Substitutions in an antibody Fv against a DUF6968 domain-containing protein

The target is a DUF6968 domain-containing protein with the sequence: MTIIAEQTLDLSFTSDKLAARLFAPEQKDEETWVCRFEIGAPINESLDAQGVSSLQALALALKSLSAALYSSELYRNGQLGAFGEFNGYLGIPAPGIFKDIAPFTF

The starting Fv, numbered sequentially along each chain, is: VH: QITLKESGPTLVKPTQTLTLTCTFSGFSLTSVLIAVSWIRQPPGKALEWLALIYSFGLTFNNPSLKSRLTVTKDTSKNQVVLTMTNMDPVDTATYYCARMTATFNFDYWGQGTLVTVSS VL: DIQMTQSPSSLSTSVGDRVTITCRASQGIGTSVAWYQQKPGKAPKLLIYEAAVRASGVASRFSGSGSGTDFTFTISSLQPEDVATYFCQQTDKLPLTFGQGTKLEIK

A model of the two together, with the target as the first chain:
């Protein structure tokens, strides 16, 4: 599987980085495309998102990756950051559900 | 193989507190990508989302019901509990628990339990 | 809150016919829509999510489309077992909200 996008994320309690990776969409069958994401330690989540096109599978993978980051305990505790900052923005849009309760404006 | 089942009283008097338990199997509430939600349906009416809880304890309640709702979990028992205070006859409905996916839809539902609030 | 307005409220048609049900959101929600089938006395069953993705095990005659505020659910060739009430749901913002339903019957 080929990585097509990556974001390294900052952790407030270590100099180690958390990697979030998106892989190239692949056709599973005539009707289904699959796009995988992986999030490293300490979150340790992965998902094969499905869609009816390669673009939709990619969009749903990104949406689910974002949900995992913005819903995480690390994020809620202010321990997850991006680009050297812990200001609530992780470099990708948050799902609407989480933006309404976030203490951060972005 | 994934199942959820609601249990609790089927008849409640006005002003009493309802406590419902969702027991599920075939998955555990351990992934940050899923949650368990409570949804109700009054007879002949639309579904109404009540509350949800994630594995890490984050909960959301429908603001129309404000402080009447409390959702808790017992991860070791694969259970989620809904508590709803000050029941009224308008709260008569079938109550479902359901698994919520990373895209915020409900892919597995319990069979539902009818709760009647009788004055 | 995002309101989901579903149309028609009921529909009676013949086996083999194409069925179209629409759902309109009170504000733009991208593709954040799911569709459910509910038979009398049963829990809803997820058919379609993210406007167009068929859930696992769902027959290919069921499909969905749309984005923004206007969404369409289609049964390409109605079967006898498709008699049910169908609901849309927005998945974009809390509180999660459902359409009022479309009762589908066979003539």
């Amino acid at each position: 599987m080929t990585i097509i996008a990556e974001q390294t994320l900052d952790l407030s309690f270590t100099s180690d980085k958390l990697a979030a990776r998106l892989f190239a969409p692949e056709q599973k069958d005539e009707e289904t495309w699959v796009c995988r994401f992986e999030i490293g330690a300490p979150i340790n989540e992965s998902l094969d998102a499905q869609g009816v096109s390669s673009l939709q599978a990619l969009a749903l993978a990104l949406k689910s990756l974002s949900a995992a980051l913005y819903s995480s305990e690390l994020y809620r505790n202010g321990q997850l950051g991006a680009f050297g900052e812990f200001n609530g923005y992780l470099g990708i849009p948050a799902p609407g559900i989480f933006k309404d309760i976030a203490p951060f404006t972005f | 193989q994934i199942t959820l089942k609601e249990s609790g009283p089927t008849l409640v008097k006005p002003t009493q507190t309802l406590t419902l338990t969702c027991t599920f199997s075939g998955f555990s509430l351990t992934s940050v990508l899923i949650a368990v939600s409570w949804i109700r349906q009054p007879p002949g009416k639309a579904l109404e989302w009540l509350a949800l809880i994630y594995s890490f304890g984050l909960t959301f309640n429908n603001p129309s019901l404000k402080s009447r709702l409390t959702v808790t979990k017992d991860t070791s028992k694969n259970q989620v509990v809904l508590t709803m205070t000050n029941m009224d006859p308008v709260d008569t409905a079938t109550y479902y628990c359901a698994r919520m996916t990373a895209t915020f839809n409900f892919d597995y539902w319990g069979q539902g339990t009818l709760v009647t609030v009788s004055s | 809150d995002i309101q989901m307005t579903q149309s028609p409220s009921s529909l009676s048609t013949s086996v083999g016919d194409r069925v179209t049900i629409t759902c309109r959101a009170s504000q733009g929600i991208g593709t954040s829509v799911a569709w459910y089938q509910q038979k009398p006395g049963k829990a809803p069953k997820l058919l379609i999510y993210e406007a167009a993705v068929r859930a696992s095990g769902v027959a290919s005659r069921f499909s969905g489309s749309g984005s923004g505020t206007d969404f369409t659910f289609t049964i390409s060739s109605l079967q006898p077992e498709d008699v049910a009430t169908y609901f849309c749901q927005q998945t974009d913002k809390l509180p999660l909200t459902f359409g009022q339903g479309t009762k589908l019957e066979i003539k």

All structures and binding changes described here are computational predictions, not measurements.

The first variant combines heavy-chain T103L and F104S, which greatly raise predicted affinity over the starting design. T103 only grazes the target, whereas L103 packs against target K63. The small S104 gives up most of the phenylalanine's contact with target P95, I97 and F98, while light-chain D92 gains a backbone-to-backbone hydrogen bond with target I97. Removing the ring may let this target loop settle against the light chain, although the two substitutions cannot be credited separately. This variant becomes the current lead.

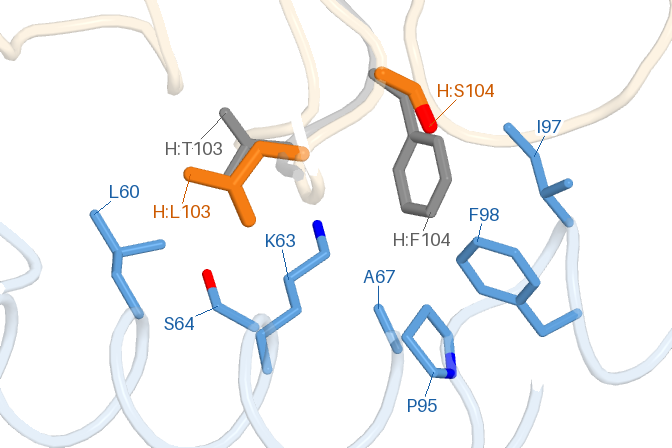
Heavy-chain T103L and F104S near target K63, P95, I97 and F98, with old side chains gray, new ones orange and target residues blue. Throughout, dashed lines are the polar contacts of just the one model drawn; the text counts only contacts that most of the models share.

Light-chain R54H is predicted to make the binder no more or less sticky toward the target. The arginine forms a salt bridge with target E31, which the shorter histidine hardly reaches. That ion pair appears to contribute little, and the current lead is unchanged.

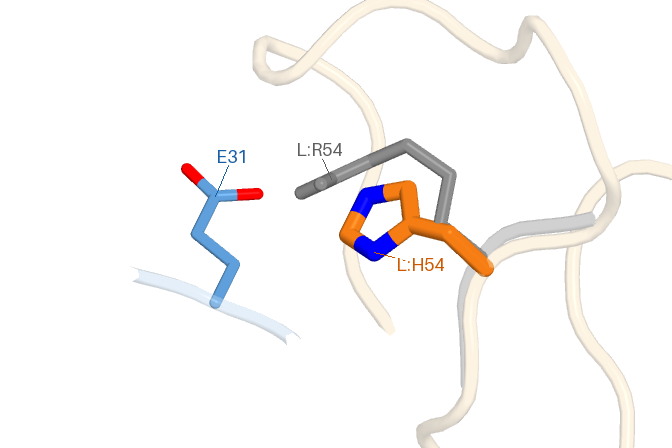
Light-chain R54H beside target E31.

With heavy-chain T30K, the modelled complex seems just as tightly bound. The threonine only brushes target E45, and the lysine finds no lasting partner despite its complementary charge. The substitution is not kept.

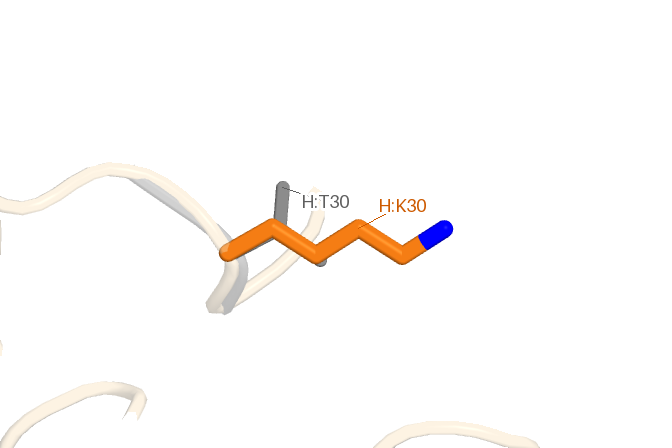
Heavy-chain T30K, with no target residue close enough to be drawn.

For light-chain A52V and K93L together, the prediction in a word is better. The valine turns a glancing contact with target V52 into hydrophobic packing. At position 93, a salt bridge to target D100 gives way to leucine resting on target G96, where the lack of a side chain allows a close approach. Added nonpolar contact at either site may outweigh the lost ion pair. Both substitutions enter the current lead.

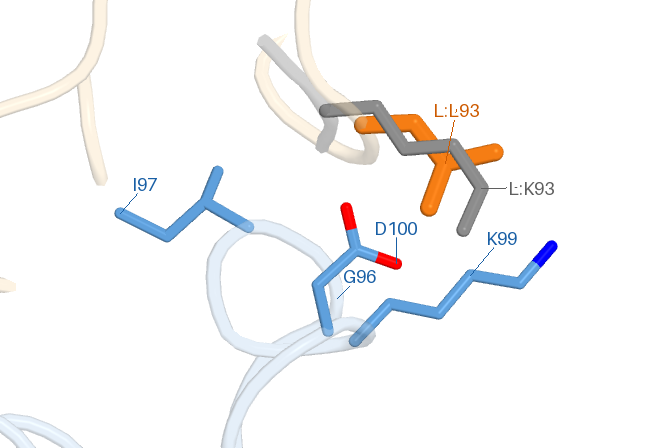
Light-chain K93L with target G96, I97, K99 and D100.

In the model, heavy-chain G57A with light-chain L93Y leaves the binder no better or worse at binding. The alanine preserves the glycine's backbone hydrogen bond to target R76. The tyrosine still covers target G96, and adds packing with target K99 and a hydrogen bond to target T105. These extra contacts bring no evident benefit, and neither change is kept.

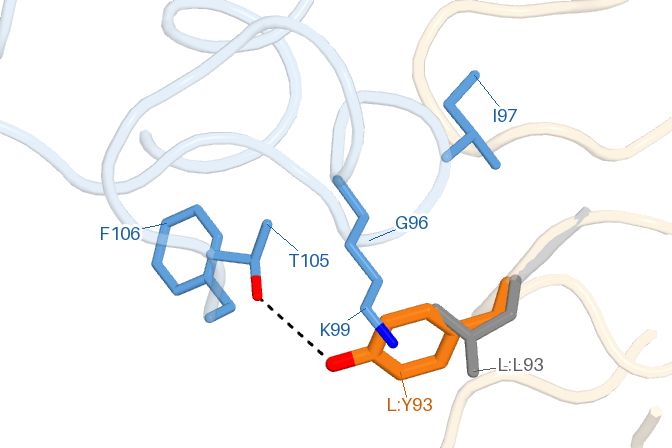
Light-chain L93Y with target G96, K99 and T105.

Heavy-chain V32I, placed in the current lead, leaves predicted binding where it was. The valine lies against target E45, A68 and S72. The isoleucine exchanges target S72 for I43 and adds a backbone hydrogen bond to target E45. Either branched hydrophobic residue seems to suit the site, and valine stays.

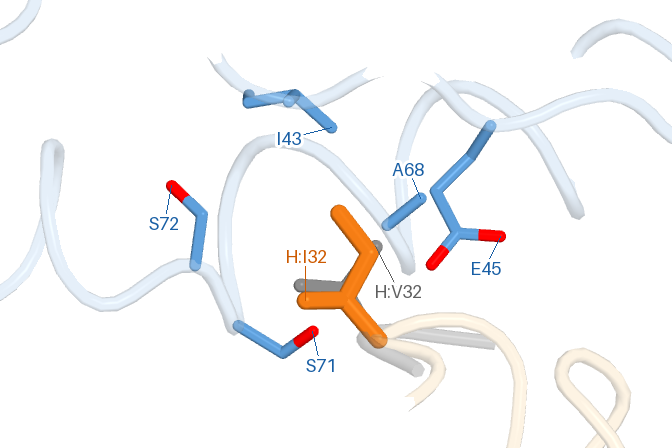
Heavy-chain V32I among target I43, E45, A68, S71 and S72.

Relative to the current lead, heavy-chain S104M with light-chain Y49H lowers predicted affinity. The methionine restores packing with target P95 and I97, but the backbone bond between light-chain D92 and target I97 disappears. This fits the idea that bulk at position 104 keeps the target loop from the light chain. However, the framework change Y49H also removes a faint contact with target Q50 and may share the cost. Both are set aside.

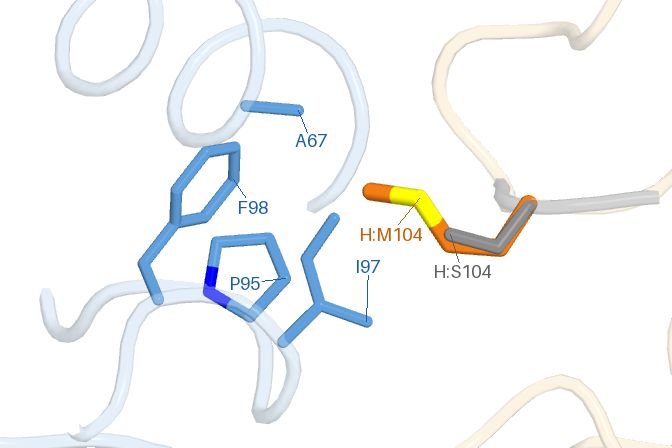
Heavy-chain S104M with target A67, P95, I97 and F98.

Light-chain S32P and E50V render the binder far less sticky in the model. Both original residues engage target K63, the serine by a hydrogen bond and the glutamate by a salt bridge. Proline and valine can supply neither, although the valine still meets target L60. A new hydrogen bond from light-chain T31 to the lysine is apparently too little compensation, and the current lead stands.

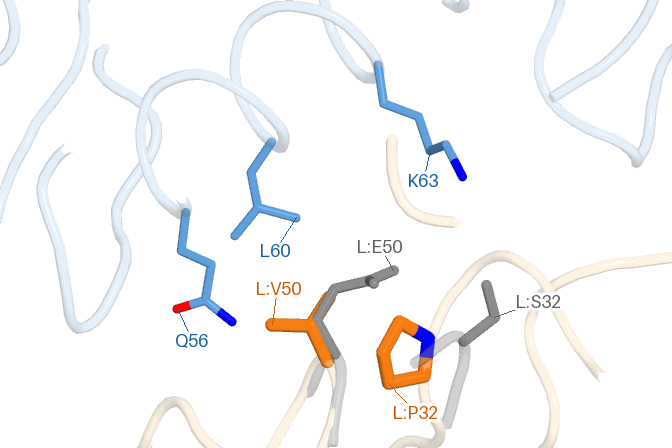
Light-chain S32P and E50V with target Q56, L60 and K63.

With heavy-chain G57Q, the complex is predicted to hold together about as tightly as before. The glycine's backbone hydrogen bond to target R76 fades to a marginal contact, while neighboring heavy-chain L58 gains packing with target I101. The two effects may be small or may cancel, and glycine is retained.

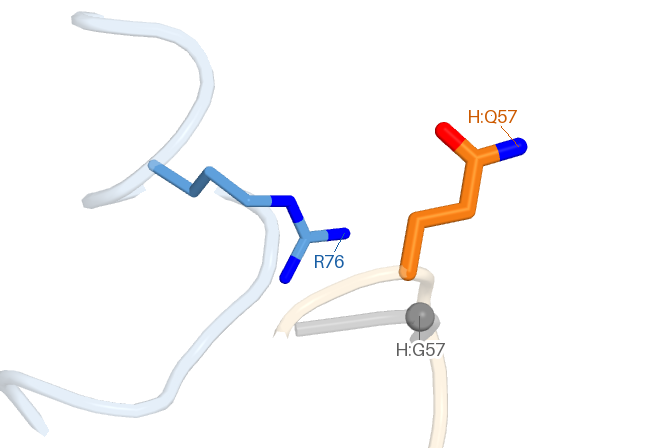
Heavy-chain G57Q beside target R76.

The computed effect of heavy-chain Y54F is best summed up as neutral. Both rings sit against target S71 and F98, which suggests that the hydroxyl adds little to this contact. The current lead keeps its tyrosine.

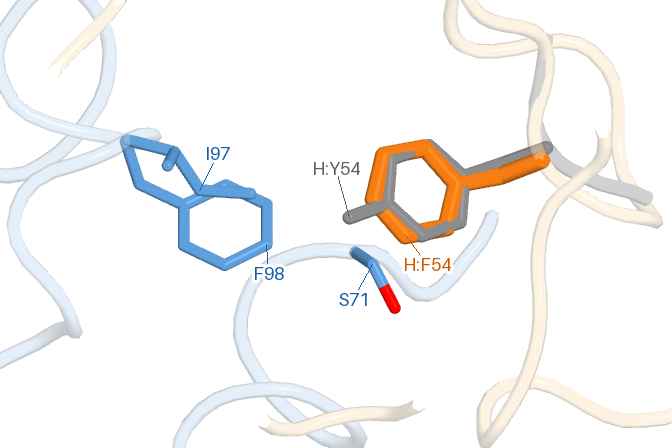
Heavy-chain Y54F with target S71, I97 and F98.

Heavy-chain F56E and L103E appear to leave the modelled binder worse at binding the target. Like the phenylalanine, E56 contacts target E73, and it adds a hydrogen bond to that residue's backbone, but it also brings two negative charges together. E103 loses the leucine's packing with target L60 and K63, and the salt bridge from light-chain E50 to target K63 breaks. Repulsion, lost packing or both could be responsible, and the pair is dropped.

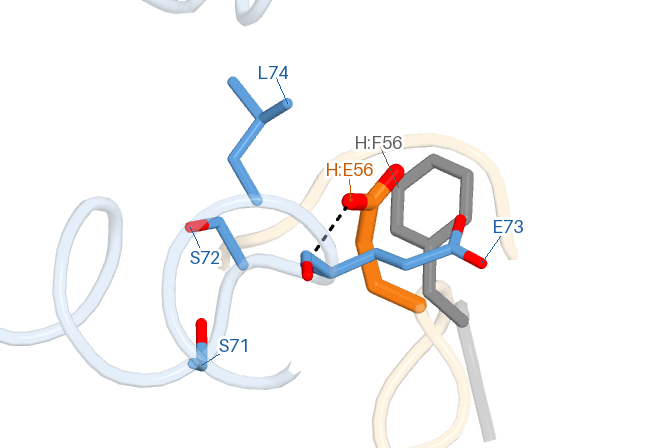
Heavy-chain F56E with target S71, S72, E73 and L74.

Introducing heavy-chain V32I and G57R into the current lead does not shift predicted binding. The isoleucine again extends to target I43. The arginine makes no stable contact, perhaps because target R76 carries the same charge, and the backbone bonds from heavy-chain positions 56 and 57 to that residue are lost. Added packing may offset these losses, or the bonds may matter little. Neither substitution is carried forward.

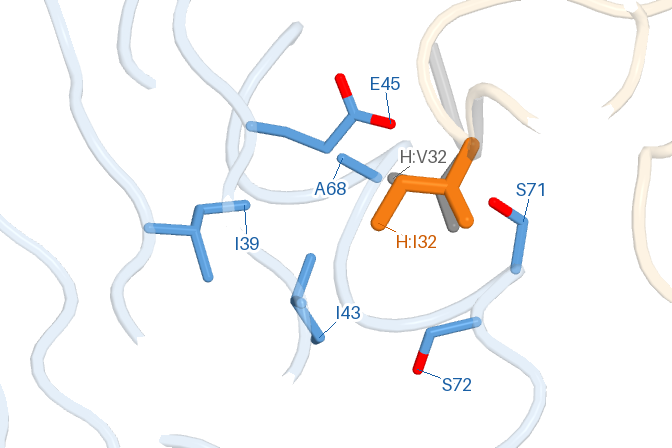
Heavy-chain V32I with target I39, I43, E45, A68 and S72.

With the current lead as the baseline, heavy-chain F56S raises predicted affinity. The phenylalanine leans on target E73, a charged partner for a nonpolar ring. The serine keeps that contact and the backbone bond to target R76, fits against target S72, and hydrogen bonds to the backbone of target S71. Nearby, heavy-chain L58 gains packing with target F98 and I101. A small, uncharged polar residue seems to match this surface better, and F56S joins the current lead.

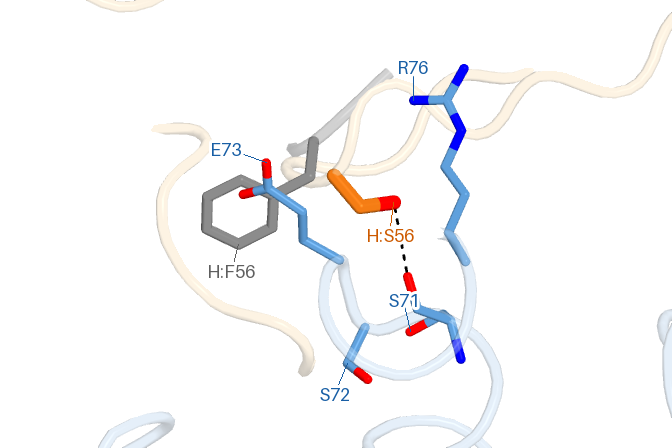
Heavy-chain F56S with target S71, S72, E73 and R76.

Heavy-chain G57D with light-chain E50Q leaves the binder's predicted stickiness much the same. The aspartate loses the backbone bond to target R76. The glutamine stays against target L60 but gives up the salt bridge to target K63, which still has its hydrogen bond from light-chain S32. The charge at position 50 therefore seems dispensable in this setting. The current lead is unchanged.

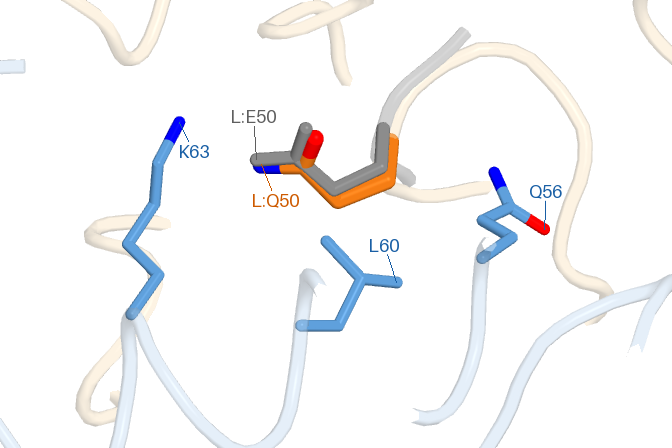
Light-chain E50Q with target Q56, L60 and K63.

With heavy-chain A102L and light-chain D92I, the computed complex seems neither tighter nor looser. The alanine contacts only target S64, while the leucine also reaches A67 and A68 on the same helix. Meanwhile heavy-chain L33 loses contact with target L47, and heavy-chain V32 its bond to target S71. I92 keeps the hydrogen bond to target I97, as is reasonable for a bond between backbones. Neither change is adopted.

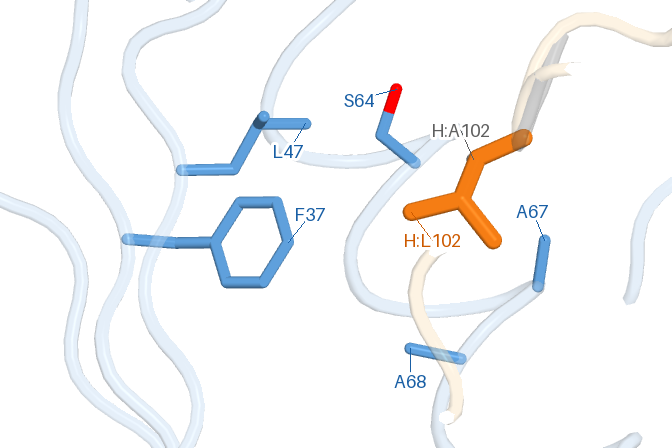
Heavy-chain A102L with target F37, L47, S64, A67 and A68.

For heavy-chain L33A with A102L, the one-word prediction is neutral. Shortening residue 33 removes packing with target F37 and E45 and leaves only target L47, while L102 again spreads across target S64, A67 and A68. One side chain may make up for what the other gives away. The current lead keeps L33 and A102.

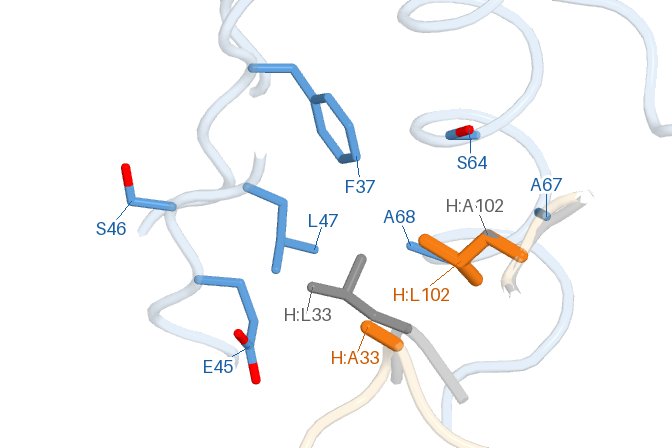
Heavy-chain L33A and A102L with target F37, E45, L47, S64, A67 and A68.

In the model, light-chain E50Y and L94Y leave the binder far worse at binding. The tyrosines preserve packing with target L60 and I97, respectively, but target K63 loses both its salt bridge and its hydrogen bond from light-chain S32. The same double loss accompanies S32P with E50V, which points to the poorly satisfied lysine as a cause, though a cost from L94Y cannot be excluded. The pair is rejected.

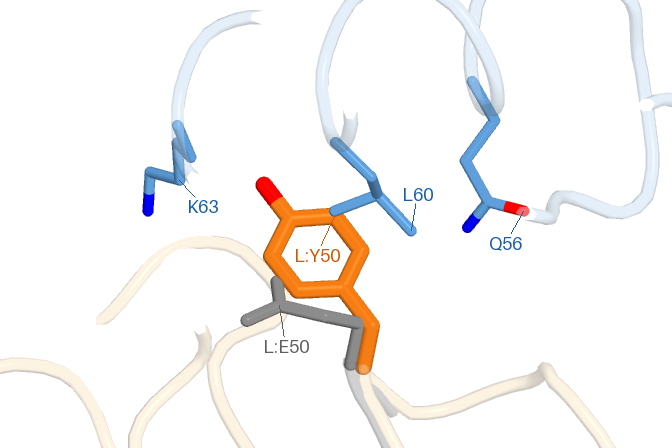
Light-chain E50Y with target Q56, L60 and K63.

Light-chain R54H and L94A, placed in the current lead, leave expected binding where it was. The salt bridge to target E31 is again lost, and the alanine only skims target I97, against which the leucine packs. Heavy-chain F60 picks up contact with that isoleucine, possibly compensating. Neither substitution is kept.

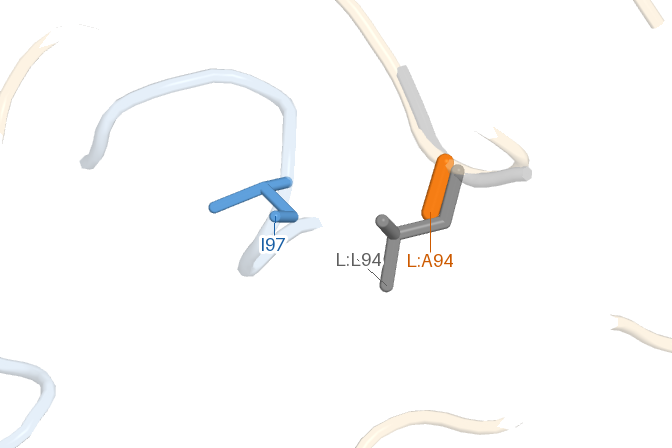
Light-chain L94A beside target I97.

The best design overall carries heavy-chain F56S, T103L and F104S with light-chain A52V and K93L. It is predicted to bind far better than the starting design, and its interface is modelled with confidence.

Its sequence is: VH: QITLKESGPTLVKPTQTLTLTCTFSGFSLTSVLIAVSWIRQPPGKALEWLALIYSSGLTFNNPSLKSRLTVTKDTSKNQVVLTMTNMDPVDTATYYCARMTALSNFDYWGQGTLVTVSS VL: DIQMTQSPSSLSTSVGDRVTITCRASQGIGTSVAWYQQKPGKAPKLLIYEAVVRASGVASRFSGSGSGTDFTFTISSLQPEDVATYFCQQTDLLPLTFGQGTKLEIK

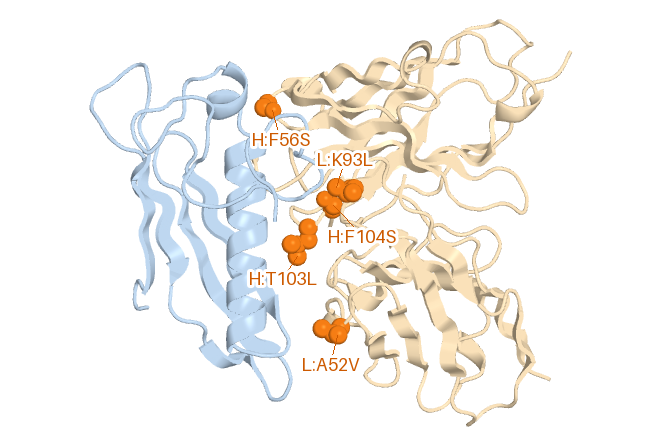
The whole final complex, with the target pale blue, the binder pale orange and the side chains that differ from the start as orange spheres.

The predictions favor a binder that gives target K63 polar partners. Light-chain S32 and E50 do this, with glutamine tolerated at position 50, while heavy-chain L103 provides nonpolar contact with target L60 and K63. At the target loop around I97, they favor a small residue at heavy-chain 104, a backbone hydrogen bond from light-chain 92, and hydrophobic cover from light-chain L93 and heavy-chain Y54, L58 and F60.

Elsewhere, the model prefers a small, neutral hydrogen-bonding residue at heavy-chain 56, beside target S71 to E73, the only gain traced to a single substitution. Branched hydrophobic residues suit heavy-chain 32 and light-chain 52, while heavy-chain 30 and 57 and light-chain 54 tolerate the changes tried. The features to avoid, all inferred from paired substitutions, are bulk at heavy-chain 104, acidic residues at heavy-chain 56 and 103, and above all the loss of both polar contacts to target K63.